The target site on the FIVAR domain-containing protein from Staphylococcus aureus posed a problem of mixed chemistry: a largely helical surface on which small hydrophobic patches lay among amides and basic side chains. A binder had to cover the nonpolar carbon without leaving the polar groups buried and unpaired. All structures and changes in binding were computed predictions, and none was checked by measurement.

Target sequence: LKAQANGAQRVSNAQDVQRNTTELNTAMGQLKHAIADKTTTLASSKYVNADSTKQNAYTTKVTNAEHIISGTPTVVTTPSEVTAAANQVNSAKQELNGDERLRVA

Starting binder, a 71-residue minibinder: ESIEEILEEVFELLKKAKKGEGKYKIPKQLFNQIIELIKVFLSSDEFSEEEKEIFYNTFKTIREFLKNFLN

The two are predicted to dock like this:
């Protein structure tokens, strides 16, 4: 009976660890993907000609993402926080209005 | 690839994580869960073939997780 209960507990524990590692790894992949084009974006008309407010929003979110990926100065421990950071980068990137400003100028 | 080979690699990656090597910090709670799972596996000798498969896949997942976080 003790061995049977330990077996069920150790399988459940293994499944919990597998889920936790998979979820965090997936969320970090999304974050890395969101900033993968940082250098290209910073050199683009989309960014270079954007409002300074939009430029700053993008670079701030990218810097936050880089801190999460490096684990410094703050350790972010939940997949939802990591995914939210990825969404914030992507949203700030979509808000870059340099191409629009170039067209109307 | 045997589970023993996977665990040897997992141990080396965990040593790097404990020393703070690499760019990633692994959440302390998750690190401790991984350590305890390894201890349970090494201290137990009555595993069914189904349990062995579950642990094999779990340690493979842990290895890939650690590689992604430390590289």

The binder met the target through its second and third helices and adjoining loops. Each candidate was made from the best design so far and compared with it, and its mutations were carried forward only if it scored higher. Below, mutated residues belong to the binder and their contact partners to the target.

The first candidate carried Lys23Arg/Glu51Asn. Loop residue Lys23 had grazed the target's Ile69 and Ser70, while Glu51, in helix 3, had formed a salt bridge with Arg10 and touched Val11. Predicted binding was reduced, and the complex could not be modelled reliably. A neutral amide cannot replace the charge pairing with Arg10, which may explain the loss.

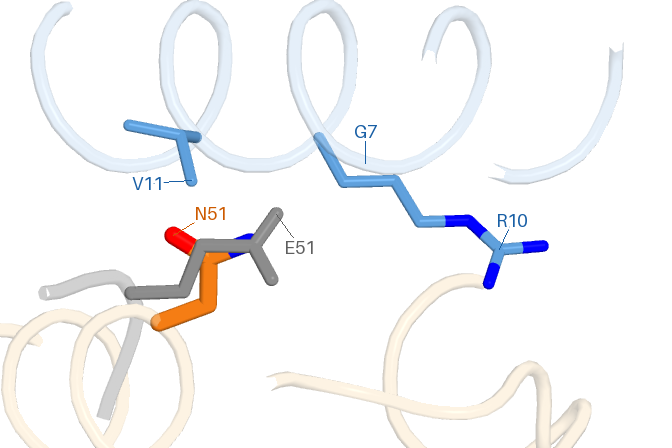
Glu51Asn near target Gly7, Arg10 and Val11, with the old side chain gray, the new one orange and target residues blue. Only one of the repeated predictions is pictured each time, with dashes for its possible hydrogen bonds; the description keeps to bonds found in a majority of the models.

Lys25Glu/Leu37Ile/Phe47Trp changed a loop contact with the target's Gly71, a helix 2 contact with Asn13, Ala14 and Val17, and a loop contact with Arg10. This candidate scored below the starting design. Its placement was uncertain, so the charge reversal, altered branching and larger ring could not be told apart as causes.

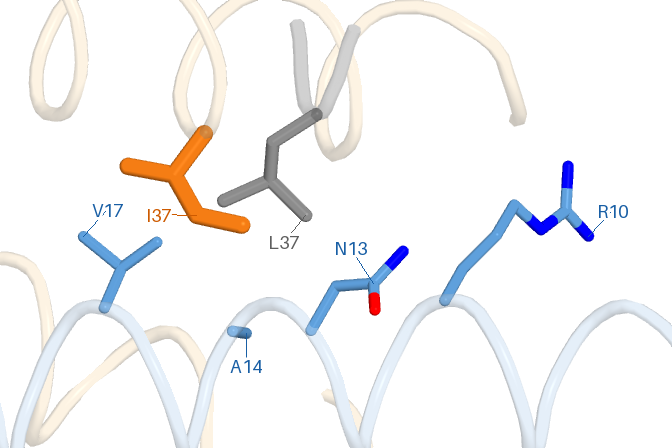
Leu37Ile with target Arg10, Asn13, Ala14 and Val17.

In Val40Ile/Phe69Tyr, the helix 2 valine had only brushed the target's Arg10, and the helix 3 phenylalanine had rested on Leu24 and Met28. Predicted binding was essentially unchanged. Ile40 reached Arg10 and Asn13, and Tyr69 kept the old ring's partners, suggesting that extra nonpolar contact and a hydroxyl offered little here.

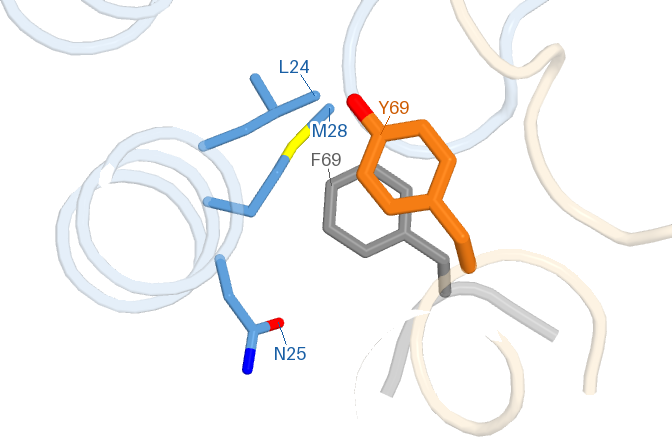
Phe69Tyr with target Leu24, Asn25 and Met28.

Asn57Thr/Asn68Gln replaced helix 3 residues that lay marginally against the target, Asn57 at Gln18 and Asn68 at Asn25 and Lys32. The candidate underperformed in silico. No dependable binding mode emerged, and such faint original contacts did not explain the decline.

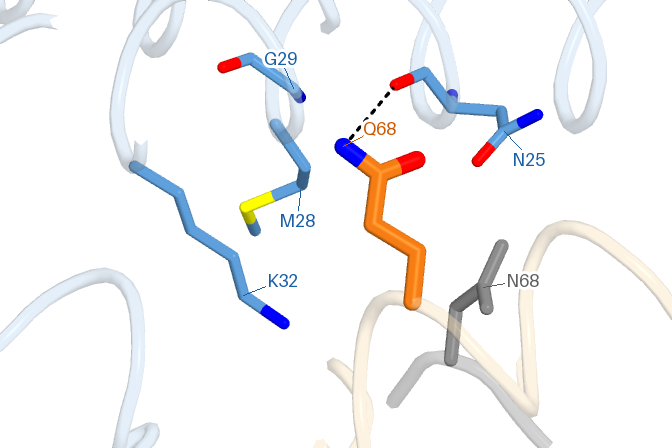
Asn68Gln with target Asn25, Met28, Gly29 and Lys32.

Leu30Ser/Phe47His/Glu51Ser altered the helix 2 leucine lying against the target's Thr21, along with the ring and carboxylate that engaged Arg10. It scored far below the starting design and gave no trustworthy complex. Losing nonpolar surface and a salt bridge together plausibly weakened separate parts of the interface.

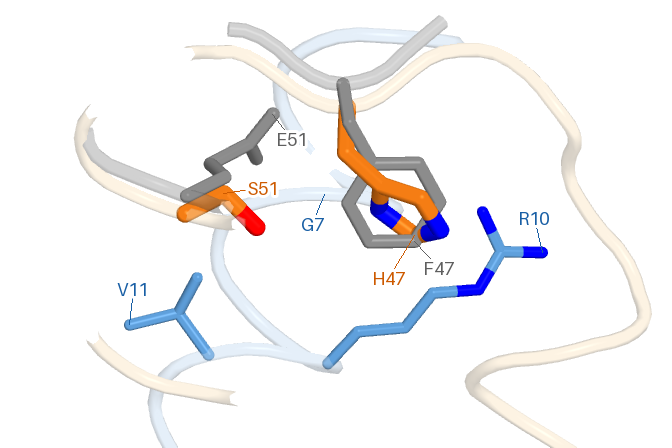
Glu51Ser and Phe47His with target Gly7, Arg10 and Val11.

Next came Tyr24Gln/Val40Glu. The binder's loop residue Tyr24 had hydrogen-bonded to the target's Lys32 and lain against it and Ile69; Val40 had skimmed Arg10. Predicted binding improved, and both mutations were kept. Gln24 retained only the Ile69 contact, while Glu40 lay along Arg10 and hydrogen-bonded to Asn13, although the binder's Glu51 left Val11. An acid beside an arginine and an amide was a plausible source of the gain, but neither mutation was tested alone.

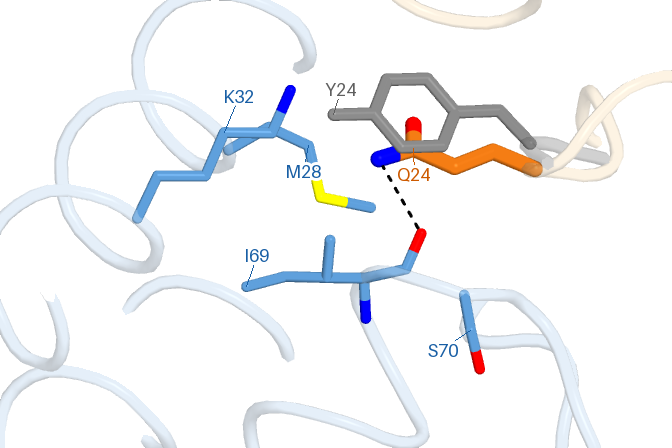
Tyr24Gln with target Met28, Lys32, Ile69 and Ser70.

Phe55Tyr/Phe69Ala changed two helix 3 rings, the former against the target's Arg10 and Ala14 and the latter against Leu24 and Met28. The candidate scored far above the best design so far and replaced it. Tyr55 kept its partners and added a hydrogen bond to the Arg10 backbone, whereas Ala69 made no lasting contact. Elsewhere, the binder's Gln24 hydrogen-bonded to Lys32, its Lys25 formed a backbone-to-backbone hydrogen bond with the target's Ile69, and its Phe65 reached Asn25. Removing a bulky ring may have let this end settle closer, though the credit could not be divided.

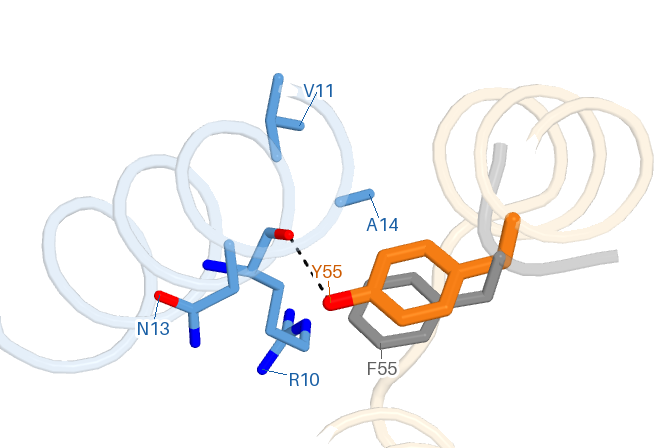
Phe55Tyr with target Arg10, Val11, Asn13 and Ala14.

Lys23Arg/Glu40Asp lengthened the residue skirting the target's Ile69 and Ser70 and shortened the acid engaging Arg10 and Asn13. It scored level with the best design so far. Arg23 settled against Ile69, but Asp40 scarcely reached its partners, and the binder's Tyr55 lost its hydrogen bond. Gains and losses may have cancelled.

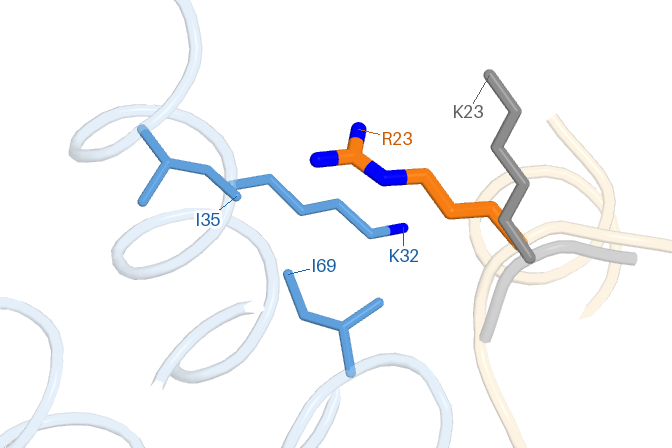
Lys23Arg with target Lys32, Ile35 and Ile69.

Gln33Asp/Leu37Tyr modified helix 2, where Gln33 had hydrogen-bonded to the target's Asn20 and Leu37 had covered Asn13, Ala14 and Val17. Predicted binding was sharply reduced. Asp33 hardly reached Asn20, and although Tyr37 kept the leucine's partners, the binder's Glu46 and Phe47 lost Arg10 and its Ile54 lost Val11. The acid was probably too short, and the large ring may have wedged that end away.

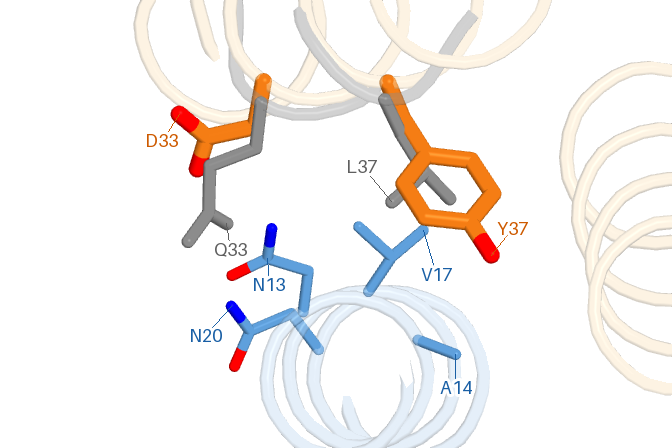
Leu37Tyr and Gln33Asp with target Asn13, Ala14, Val17 and Asn20.

In Leu30Arg/Phe65Gly, both original side chains had met the target's Thr21, and Phe65, in helix 3, had also covered Leu24 and Asn25. This candidate underperformed badly in silico, with no reliable placement. It likely stripped a hydrophobic patch of its cover, and glycine may also have loosened the helix.

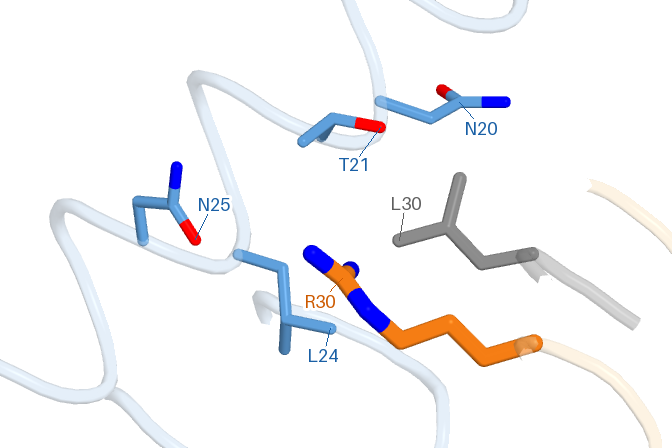
Leu30Arg with target Asn20, Thr21, Leu24 and Asn25.

Glu40Thr/Phe47Leu/Tyr55Pro changed residues surrounding the target's Arg10; Glu40 had also bonded to Asn13, and Tyr55 had touched Ala14. It scored below the best design so far. Thr40 and Leu47 still met Arg10, as the binder's Phe41 and Ser44 now did, but Pro55 lost steady contact. The hydrogen bond to Asn13 vanished, as did one from the binder's Thr61 to Gln18. Proline may have distorted helix 3, compounding the loss of the acid.

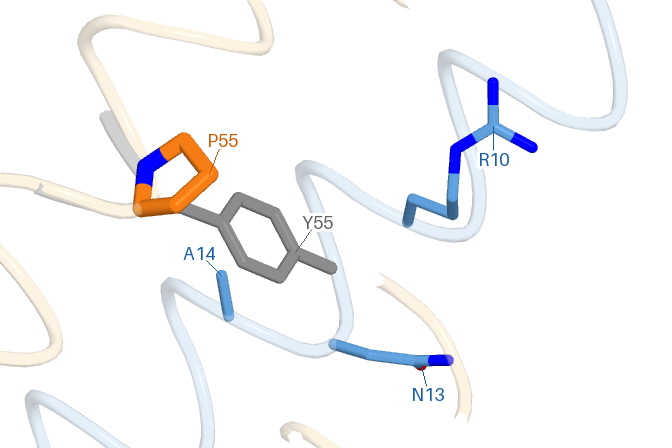
Tyr55Pro with target Arg10, Asn13 and Ala14.

Ile34Val/Asn57Leu involved peripheral contacts, from helix 2 to the target's Val17 and Thr21 and from helix 3 to Gln18. Predicted binding was reduced. Val34 still grazed Val17 and Leu57 grazed Gln18, while the binder's Thr61 replaced Leu30 against Thr21. These small shifts gave no clear explanation.

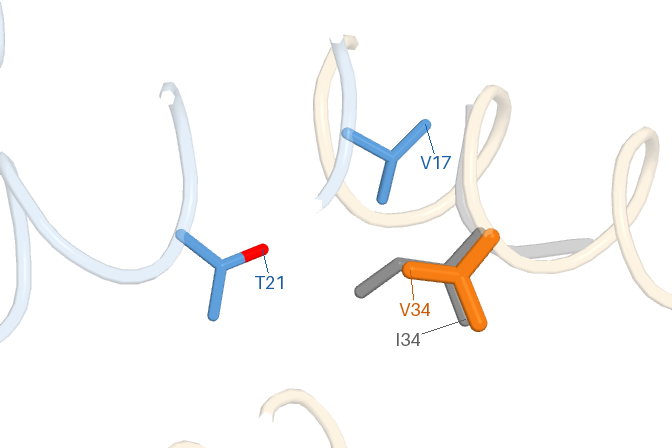
Ile34Val with target Val17 and Thr21.

Leu30Ile/Leu37Ala replaced the leucine at the target's Thr21 and the one over Asn13, Ala14 and Val17. The candidate performed about as well in silico as the best design so far. Ile30 moved to Asn20 and Ala37 made only faint contact, but the binder's Gln33 reached Val17 and its Glu40 pressed against Asn13. These neighbors apparently compensated for the smaller side chain.

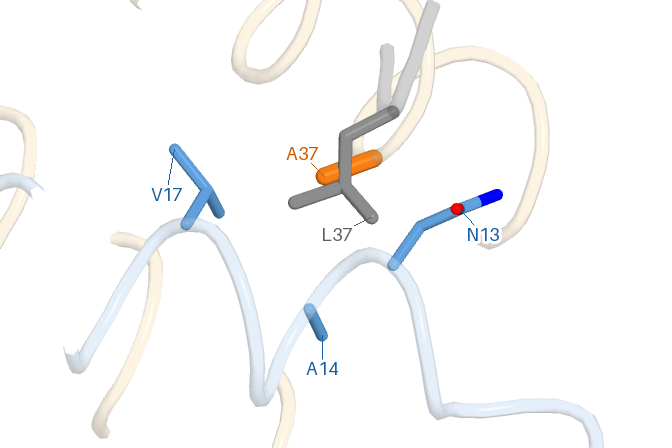
Leu37Ala with target Asn13, Ala14 and Val17.

Gln24Gly/Leu37Tyr/Phe65Leu spanned the interface. The binder's Gln24 had touched the target's Met28, Lys32 and Ile69 and hydrogen-bonded to Lys32; Leu37 had covered Asn13, Ala14 and Val17; and Phe65 had covered Thr21, Leu24 and Asn25. Predicted binding fell steeply, leaving the arrangement uncertain. Crowding at position 37 and lost contact at the other sites could each have contributed.

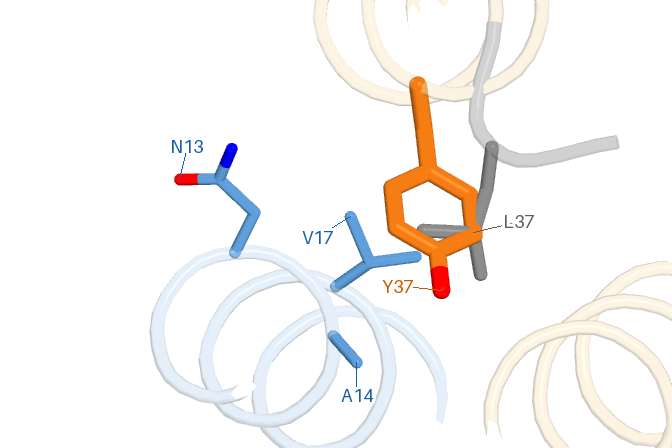
Leu37Tyr with target Asn13, Ala14 and Val17.

Leu37His/Glu46His altered the same leucine and a loop glutamate that had held the target's Arg10 by a salt bridge and a backbone hydrogen bond. Predicted binding showed little change. His37 touched Ala14 and Val17, and His46 disengaged. The binder's Phe47 and Tyr55 also lost contacts, while Gln33 and Glu40 gained some. Position 37 apparently accommodated a smaller ring, and the remaining acids may have sufficed for Arg10.

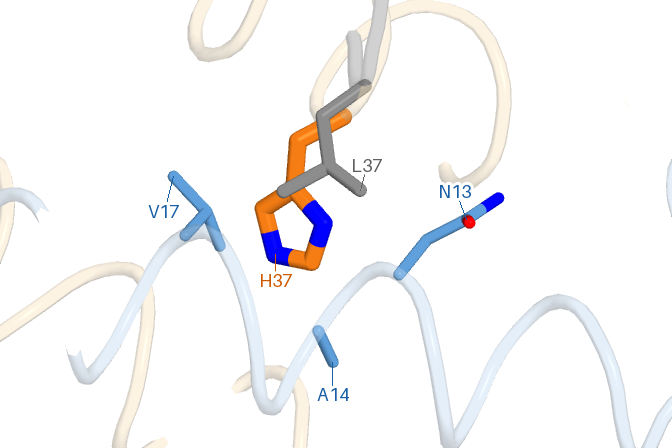
Leu37His with target Asn13, Ala14 and Val17.

In Gln33Glu/Lys60Met, the glutamine had hydrogen-bonded to the target's Asn20, and the helix 3 lysine had lacked a steady partner. The candidate scored on a par with the best design so far. Glu33 kept the bond and Met60 stayed out of contact. Given the earlier aspartate result, reach seemed to matter more than charge at position 33.

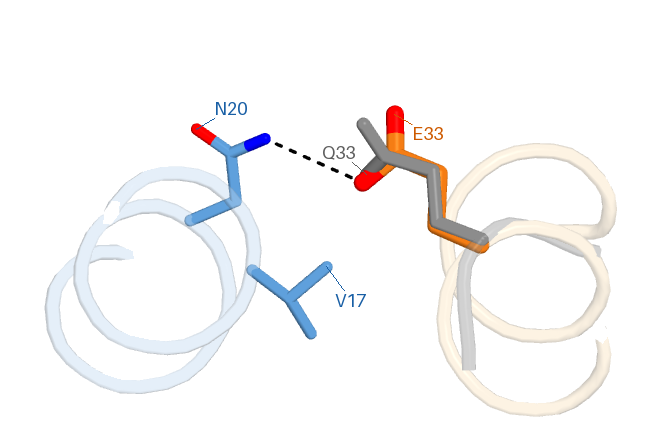
Gln33Glu with target Val17 and Asn20.

Lys23Phe/Gln24Leu/Leu37Pro changed the lysine near the target's Ile69 and Ser70, the glutamine bonded to Lys32, and the leucine over Asn13, Ala14 and Val17. It scored far below the best design so far. The binder's Phe23 and Leu24 found no stable partners, and its Lys25 and Pro27 also detached, while Pro37 still met Ala14 and Val17. The loop probably lost a polar anchor, and proline may have disrupted helix 2.

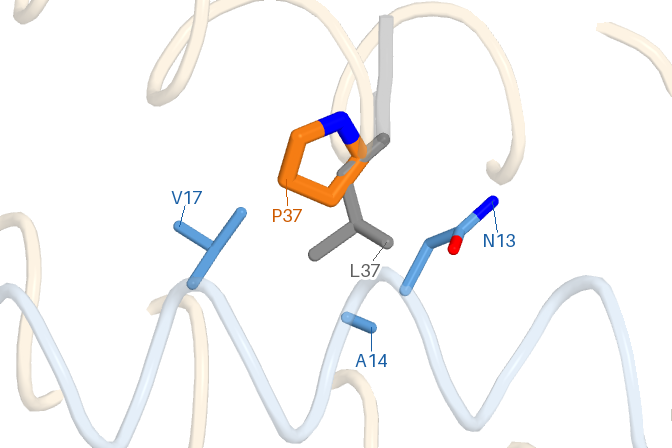
Leu37Pro with target Asn13, Ala14 and Val17.

Gln33Glu/Ile54Ala/Asn68Asp altered the partner of the target's Asn20, a helix 3 contact with Val11, and an asparagine that by now hydrogen-bonded to Asn25 and, through a backbone bond, to Lys32. The candidate outperformed the best design so far in silico and was kept. These interactions all persisted, and Asp68 fitted closer against Asn25. The binder's Glu51 gained contact with Gly7 and Arg10 and its Thr58 bonded to the Ala14 backbone, although Glu46 and Tyr55 lost their hydrogen bonds to Arg10. Since Gln33Glu had seemed neutral earlier, the gain may have come from alanine letting helix 3 approach, or from an acid near Lys32.

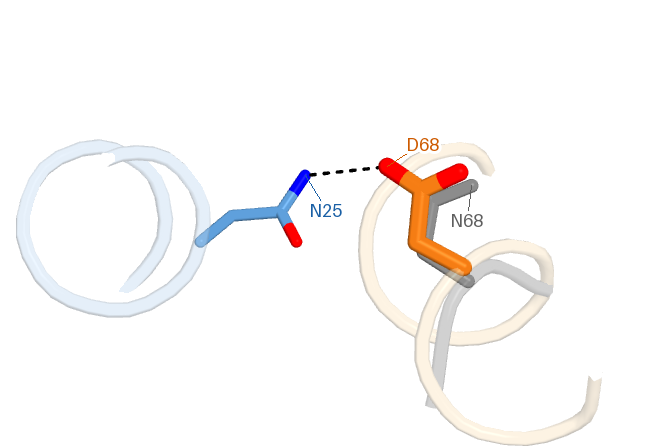
Asn68Asp with target Asn25.

This candidate was the best overall. It carried Tyr24Gln/Gln33Glu/Val40Glu/Ile54Ala/Phe55Tyr/Asn68Asp/Phe69Ala, scored far above the starting design and had a confidently predicted interface.

Final binder: ESIEEILEEVFELLKKAKKGEGKQKIPKQLFNEIIELIKEFLSSDEFSEEEKEAYYNTFKTIREFLKDALN

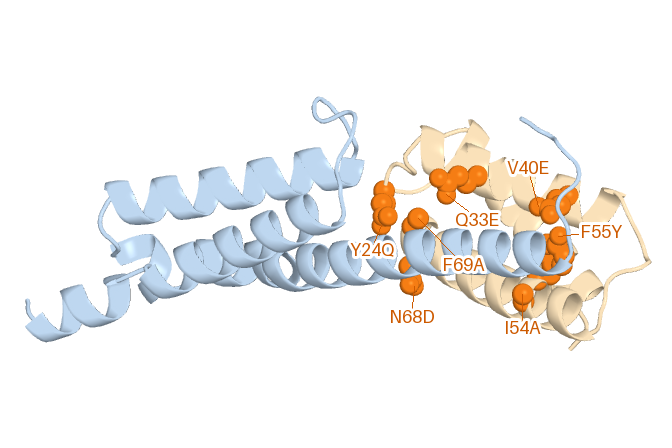
The whole final complex, with the target pale blue, the binder pale orange and side chains that differ from the start shown as orange spheres.

Overall, the predictions favored acids at binder positions 40 and 51 around the target's Arg10, with Phe47 alongside and Tyr55 over Ala14. Mid-interface, they favored glutamine or glutamate at 33 to reach Asn20, threonines at 58 and 61 for hydrogen bonds to Ala14 and Gln18, and nonpolar Leu30 and Phe65 over Thr21 and, for the latter, Leu24. At the other end, they favored the binder's Gln24 and Asp68 near Lys32, and its Lys25 backbone paired with the target's Ile69. Alanine suited binder positions 54 and 69, and 37 accepted leucine, alanine or histidine. The predictions disfavored tyrosine at 37, proline or glycine within the contacting helices, aspartate at 33, polar residues at 30, and loss of the acid at 51 or the ring at 65. Because mutations were always made in combination, each of these preferences remained an inference.